The target is a RelE/ParE family toxin from a type II toxin-antitoxin system of Gammaproteobacteria, and the starting design is a nanobody that lies across its helices and reaches a neighbouring strand. All structures and binding outcomes here are computational predictions, and none has been measured.

Target sequence: MAFTLSQQAEQDLIDIFITGAKQFGIAQAKRYHLQFKNTFEFLAAHPQAAPLRTEIEPPVRIHPTGSHLVIYQQMVDSSIFIIRICHSHEDWLSKGF

Starting nanobody, numbered sequentially along the chain: QVQLVESGGGLVQAGGSLRLSCAVSGRTSGNFVIGWFRQAPGKEREFVAGISWYGDTTYVADSAKGRFTISRDNAKNSVYLQMDSLKPEDTALYYCAAFVLSYDGGIRELTWEFYWGQGTQVTVSS

The predicted pose of the binder on its target:
Amino acid sequence: MAFTLSQQAEQDLIDIFITGAKQFGIAQAKRYHLQFKNTFEFLAAHPQAAPLRTEIEPPVRIHPTGSHLVIYQQMVDSSIFIIRICHSHEDWLSKGF
Amino acid sequence: QVQLVESGGGLVQAGGSLRLSCAVSGRTSGNFVIGWFRQAPGKEREFVAGISWYGDTTYVADSAKGRFTISRDNAKNSVYLQMDSLKPEDTALYYCAAFVLSYDGGIRELTWEFYWGQGTQVTVSS
């Protein structure tokens, strides 16, 4: 199974890496970003691991990684599409996608 | 892939200024950040400043805030670090760096790549 990142999700990963490198150094930032890669591979293998949140428009699935939430959908071809990666303390719901 | 060549280092007195340049060549498409890291003797390499290649987002370490400014010149494929109000503790080897998000092998393989220049020495005397 495959995964694809939105343009904004790719930017989210870059922002997370730079913030981590700034605050904790390169080694820690790299370790944290391996967690995201592992999460994306896991979700690609198990697209319905997180419940579908139908109260959100459009409906999405949300899976935690570290201090962040991976927001994704399962596509018609059973691949997953990573929409955003948001900090868990961020009010991402009110911002929309 | 991406090649980075630094210039502009040197010896300055405390309170002085330097402008570092990083010439970027090779593949410049995709999502990546170009920035500066530094390494003083006996210390780990630390982040100084960075800028999105296709956006206007800049990042500056707390130790450099208000003193260092990062900028980009698209026409020259170059990134600059303007360093003002230099202190002896800024003495270090400064590296231009790029990190790139790549989908090598298609969308099934997410790879982070890190590219480094050779470094340029900055020495700040008291």

The binder's CDR3 loop supplies much of the contact: F99, W112 and F114 cover target L13, I14, F17 and H33, L101 and Y103 meet target E10, and L110 reaches target F3, K37 and F40. From CDR1, N31 hydrogen-bonds to target E10, and from CDR2, Y59 does so to target D15. Framework F37, F47 and W116 rest against target I18, K22 and I26. Swaps are always made in the binder, each time on the best design so far.

What happens with L101W and R108H? In CDR3, L101 lies against target E10, while R108 only grazes target F3.

Result: The variant ranks lower, and the model cannot place it reliably. Tryptophan may be too bulky at 101, but there are no dependable contacts to confirm this or to separate the swaps.

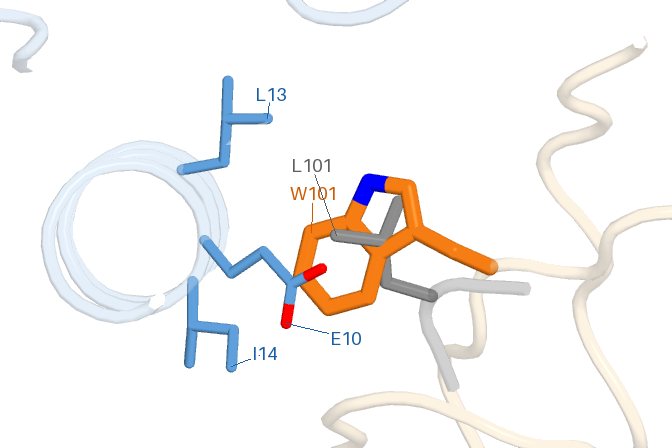
L101W beside target E10, L13 and I14, with the old side chain gray, the new one orange and target residues blue. Throughout, dashed lines are the polar contacts of just the one model drawn; the description keeps to bonds found in a majority of the models.

How does F99I fare? This CDR3 phenylalanine rests on target I14 and F17.

Result: Predicted binding is stronger, and the swap is kept. I99 touches target F17 and I18, and the backbone hydrogen bond of binder L110 moves from target K37 to H33. A compact, branched side chain probably fits this hydrophobic helix face better than a ring.

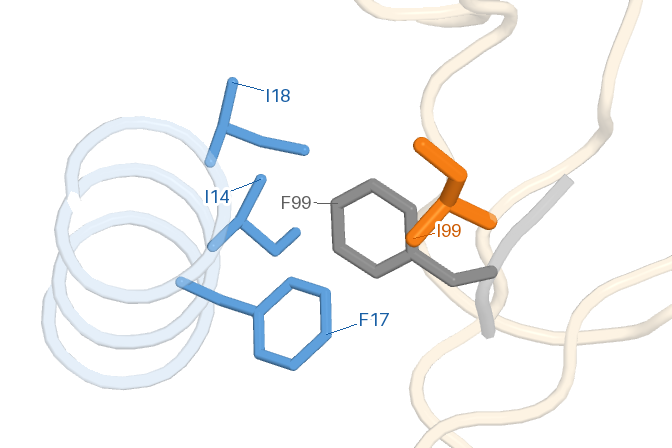
F99I with target I14, F17 and I18.

What about I99V with L101Y? I99 contacts target F17 and I18, and L101 now touches target L13.

Result: This variant is far inferior by the score and has no trustworthy pose. Valine might leave a gap, or tyrosine might crowd the helix, as suspected for tryptophan at 101.

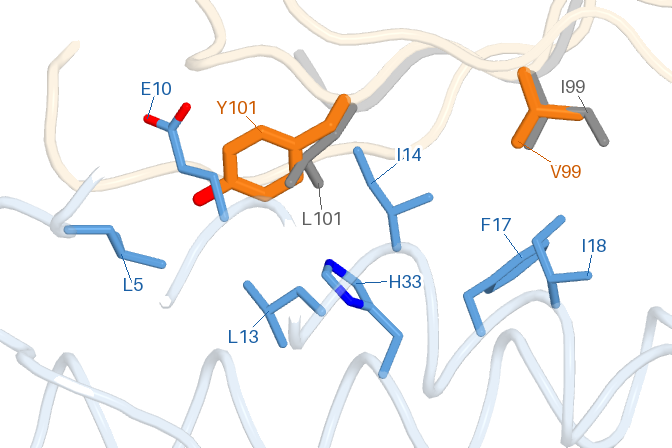
L101Y and I99V near target L13, I14, F17 and I18.

What follows from V33F and E109W? V33, in CDR1, meets target I18, and E109, in CDR3, brushes target K37.

Result: The predicted effect is negative. F33 reaches target I14 and I18, and W109 finds target F3, but binder I99 loses target I18 and binder L110 loses target H33. The added bulk seems to displace existing contacts.

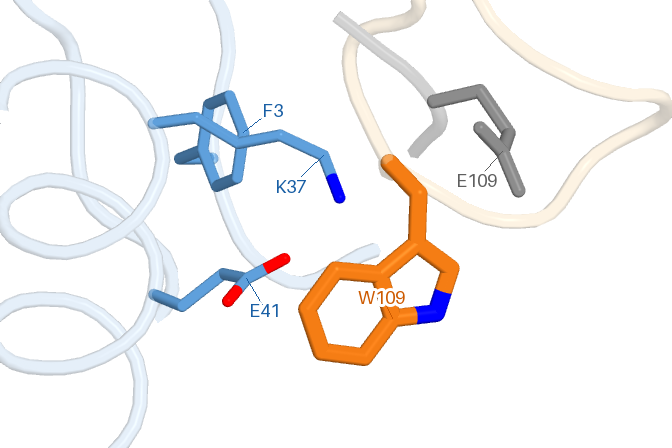
E109W with target F3, K37 and E41.

Do F32Y and G55T matter? Neither F32 in CDR1 nor G55 in CDR2 has a lasting contact with the target.

Result: The pair ranks higher, and both swaps carry forward. T55 now leans on target Q11, while Y32 still makes no regular contact. Threonine may fill a little space at the rim, though an indirect effect of tyrosine on its loop is also possible.

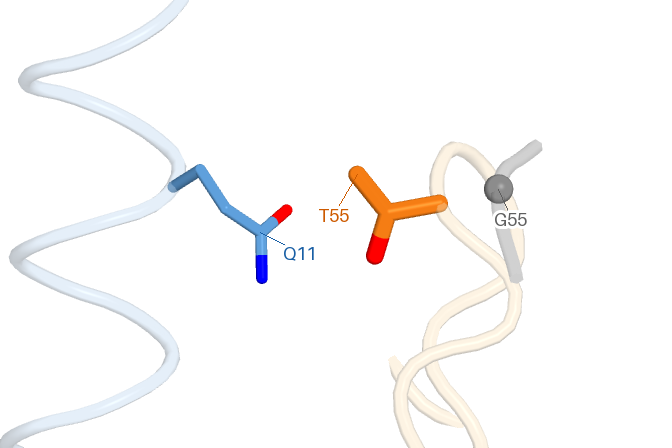
G55T beside target Q11.

How does the design respond to I99F and W112V? I99 sits on target F17 and I18. W112, in CDR3, spans target L13, I14, F17 and H33, and hydrogen-bonds to that histidine.

Result: Predicted binding is much weaker. F99 scarcely reaches target I18, and V112 keeps only target F17 and H33. Undoing the favorable swap at 99 probably accounts for some of the drop, and valine may be too short for 112.

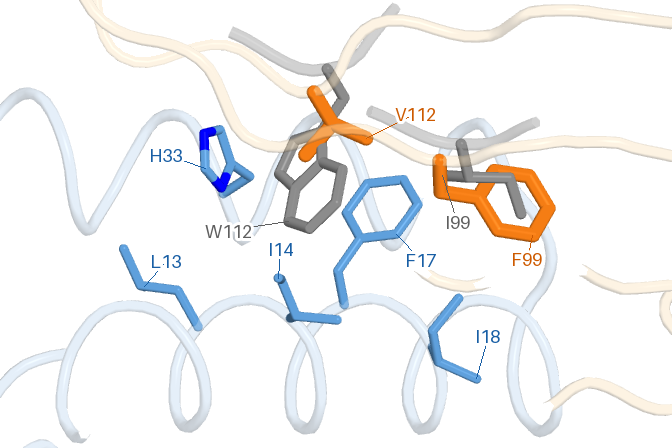
W112V and I99F with target L13, I14, F17, I18 and H33.

What does Y59R do? The CDR2 tyrosine donates a hydrogen bond to target D15 and lies against target I18.

Result: The swap is expected to reduce affinity sharply. R59 still touches target I18, but hydrogen-bonds to target T19 and forms no salt bridge with D15. A rigid ring probably positions its polar group in a way that flexible arginine cannot.

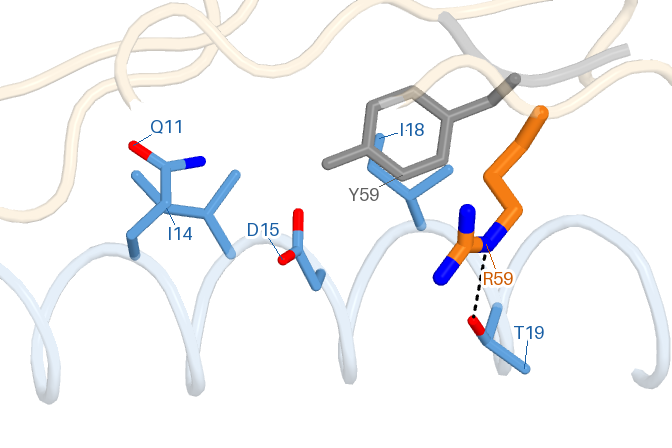
Y59R with target D15, I18 and T19.

What if the only swap is W112K? The tryptophan covers target L13, I14, F17 and H33, with its hydrogen bond to H33.

Result: The variant ranks far lower. K112 retains contact with target F17 and H33 alone, and both it and binder L110 lack hydrogen bonds to H33. Placing a charge in this largely hydrophobic patch is likely costly.

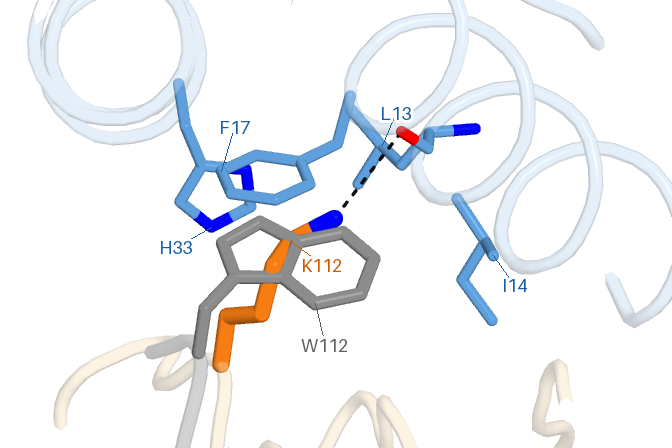
W112K with target L13, I14, F17 and H33.

And W112L, which replaces the same tryptophan on target L13, I14, F17 and H33?

Result: The ranking is about level, so the best design so far keeps W112. Like lysine, leucine touches only target F17 and H33, while binder L101 picks up target E10 and I14. The contrast suggests that hydrophobic character matters more here than the indole's hydrogen bond.

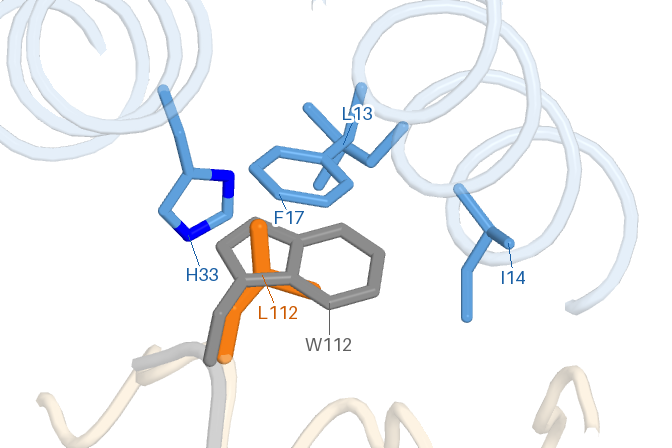
L112 in place of W112, beside target L13, I14, F17 and H33.

What comes of N31R with T111E? N31 hydrogen-bonds to target E10 and touches I14, and T111, in CDR3, skims target H33 and K37.

Result: The predicted effect is positive, and both swaps stay. R31 forms a salt bridge with target E10 while keeping contact with I14, and E111 forms one with target K37. Complementary charges plausibly explain the gain, though either swap could dominate.

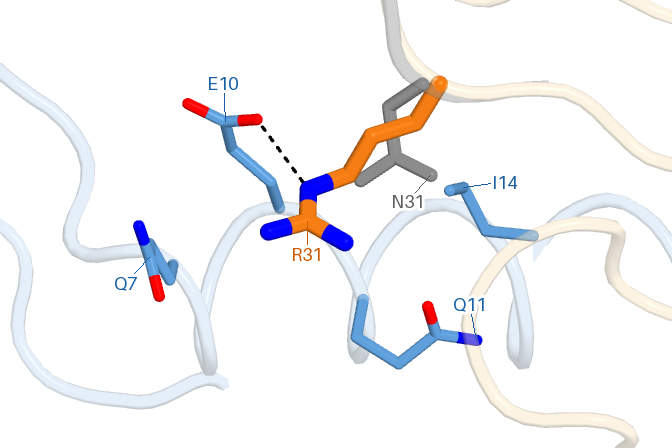
N31R with target Q7, E10, Q11 and I14.

How does Y59A compare? The tyrosine lies against target D15 and I18 and hydrogen-bonds to D15.

Result: It is far inferior by the score. A59 touches only target K22, and binder F47 and I99 both lose target I18. A new salt bridge from binder D62 to target K22 does not compensate, suggesting that the ring also supports the packing around it.

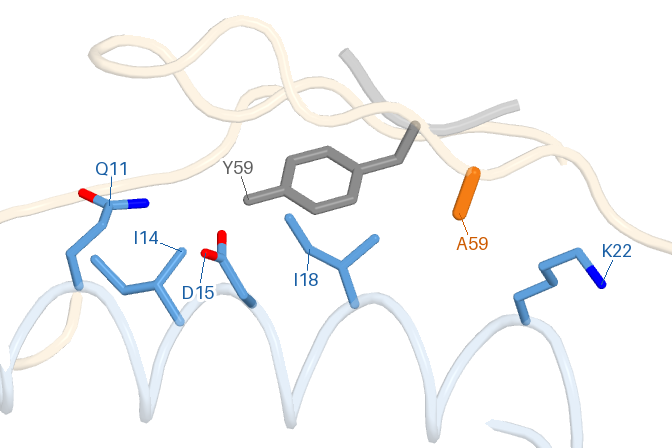
Y59A with target D15, I18 and K22.

What do S52I and F114Y bring? S52, in CDR2, is just within reach of target Q11, and F114, in CDR3, nestles against target F17, I26 and K30.

Result: Predicted binding is much weaker. I52 gains target Q11 and I14, but Y114 loses target I26, and binder I99 and L110 give up target I18 and L5, respectively. The hydroxyl may be unwelcome, or isoleucine may push the helix away.

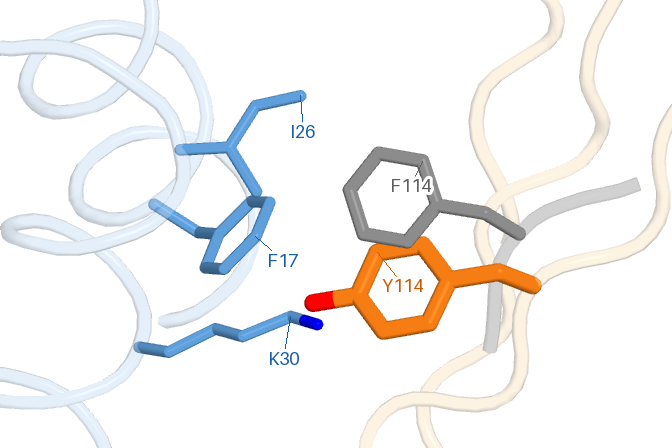
F114Y with target F17, I26 and K30.

What is the effect of L110Y and F114K? L110 sits among target L5, L13, H33, K37 and F40, its backbone hydrogen-bonded to H33. F114 meets target F17, I26 and K30.

Result: The pair ranks far lower, and the nanobody shifts on the target. Y110 only grazes target L13 and H33, while K114 makes no lasting contact. Tyrosine may not fit the leucine's pocket, and lysine is probably a poor match for a hydrophobic site bordered by target K30.

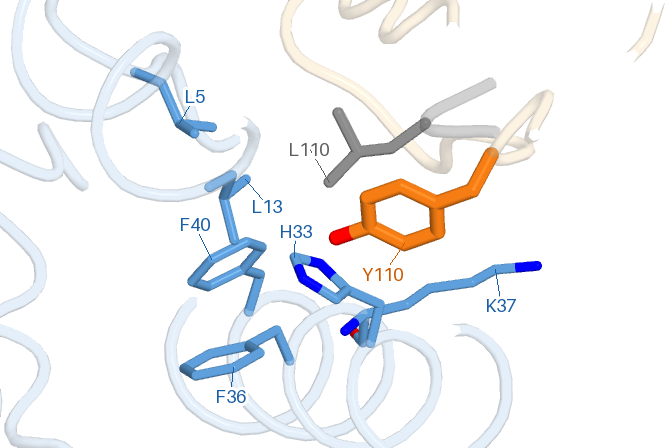
L110Y with target L5, L13, H33, K37 and F40.

What about two arginines, Y103R and F114R? Y103 touches target L5 and E10 and hydrogen-bonds to the L5 backbone, while F114 contacts target F17, I26 and K30.

Result: The variant is expected to reduce affinity greatly, and the binder sits differently. R103 makes a salt bridge with target E10, but R114 disengages. Its resemblance to K114 points toward the positive charge at 114 as a likely cause.

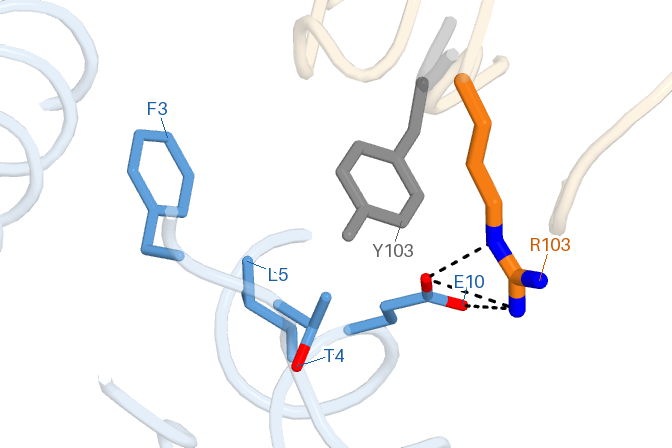
Y103R with target F3, T4, L5 and E10.

Where do Y59I and R108L lead? Y59 engages target D15 and I18. R108 now lies against target F3 and hydrogen-bonds to its backbone and to target T4.

Result: The variant ranks far lower, with no dependable binding arrangement. Both swaps remove hydrogen-bonding groups, and the earlier single swaps at 59 suggest that losing the tyrosine could suffice.

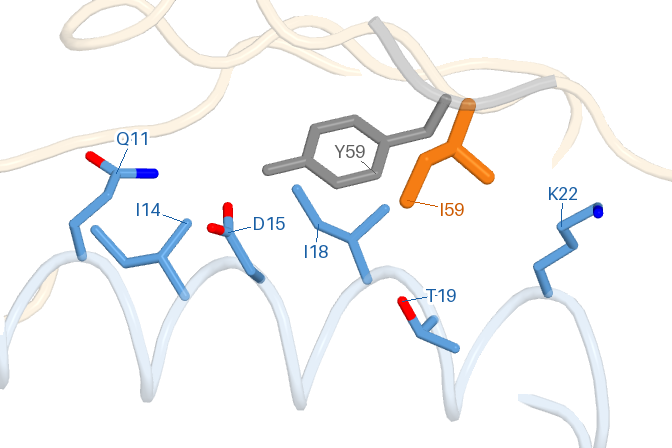
Y59I with target D15, I18, T19 and K22.

How does Y103R fare alongside R108H? Y103 contacts target L5 and E10, and R108 target F3 and T4, both hydrogen-bonding to the strand's backbone.

Result: This variant is superior by the score and becomes the best design so far. R103 lies against target E10 in a salt bridge, and H108 has no regular contact. The backbone of binder E109 gains a hydrogen bond to target K37, while binder E111 loses its salt bridge there. The new charge pair may outweigh the lost strand contacts. Each swap appeared earlier in a lower-ranking variant, which casts more suspicion on their partners then, F114R and L101W.

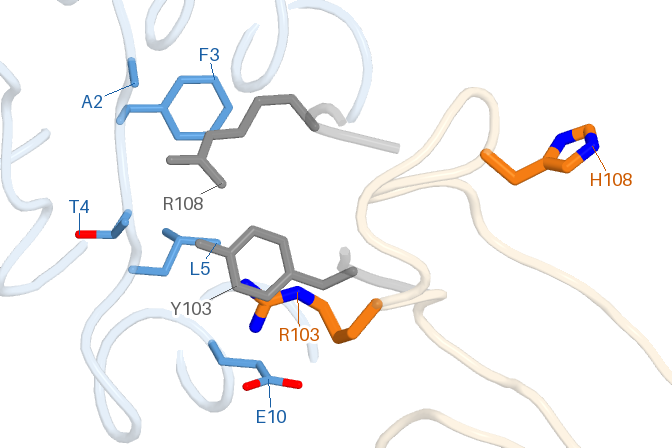
Y103R and R108H with target F3, T4, L5 and E10.

What changes with R103F and G105A? R103 pairs with target E10, and nearby G105 has no consistent target contact.

Result: Predicted binding is weaker. F103 turns to target F3, which A105 also brushes, and the salt bridge from 103 disappears. Its loss is a plausible cause, although replacing glycine could also strain the loop.

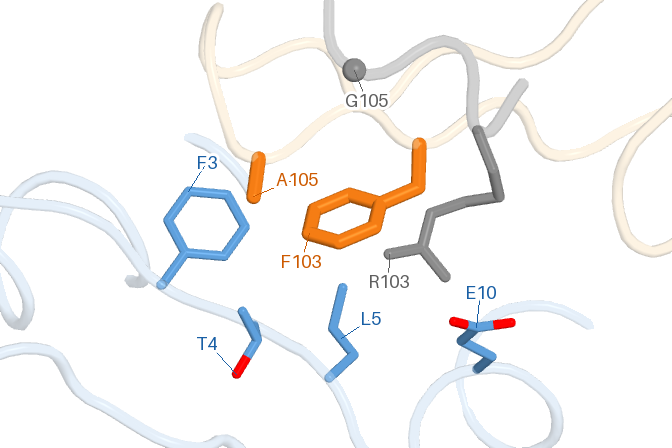
R103F and G105A with target F3, T4, L5 and E10.

What happens with L101S and W112F? L101 touches target L13, and W112 covers target I14, F17 and H33, hydrogen-bonding to H33.

Result: The predicted effect is strongly negative. F112 still spans target L13, I14, F17 and H33, but S101 makes no lasting contact. Since leucine was tolerated at 112, the small, polar serine at 101 is the likelier cause, though it is not tested alone.

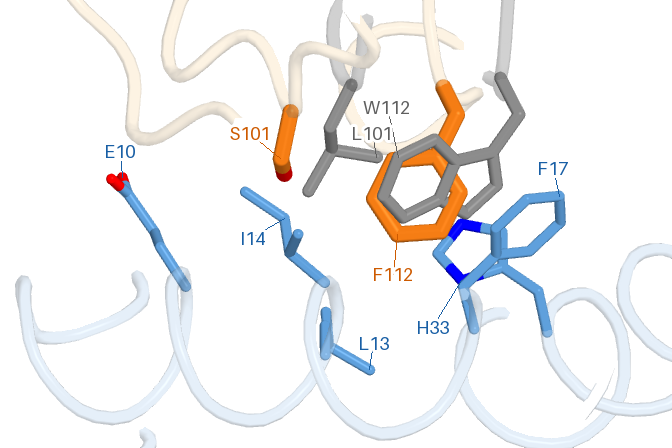
W112F and L101S with target E10, L13, I14, F17 and H33.

The best design overall carries N31R, F32Y, G55T, F99I, Y103R, R108H and T111E. It ranks far higher than the start, and its interface is modelled with confidence.

Final sequence: QVQLVESGGGLVQAGGSLRLSCAVSGRTSGRYVIGWFRQAPGKEREFVAGISWYTDTTYVADSAKGRFTISRDNAKNSVYLQMDSLKPEDTALYYCAAIVLSRDGGIHELEWEFYWGQGTQVTVSS

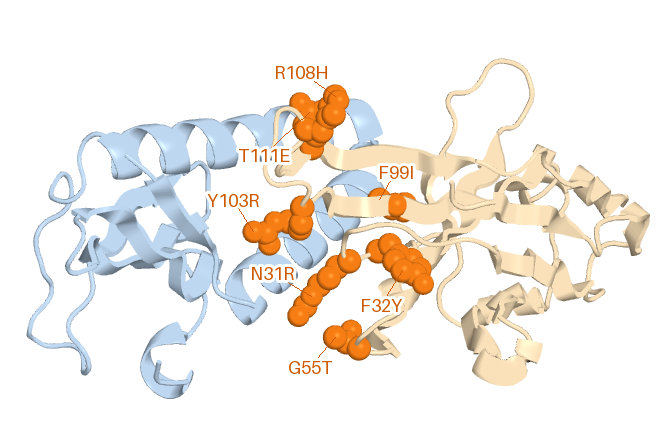
The final complex, with the target pale blue, the binder pale orange and side chains that differ from the start as orange spheres.

What does this target want from a binder? The predictions favor close-fitting hydrophobic side chains along its helices: isoleucine at 99 against target F17 and I18, leucine at 101 against target L13, and tryptophan at 112, where leucine does about as well. They also favor keeping L110 near target L5, K37 and F40, and F114 against target F17, I26 and K30, although these positions change only in paired swaps. Binder Y59, joining target D15 and I18, is preferred to every replacement tried.

At the rim, the predictions favor arginines at 31 and 103 near the acidic target E10. Each arrives with a second swap, and only R103 retains a salt bridge in the final model.

They argue against lysine at 112, positive charge at 114, and aromatic or small polar residues at 101. Extra bulk at 33, 52, 109 or 110 also appears only in lower-ranking pairs, a caution that new contacts can come at the expense of an existing fit.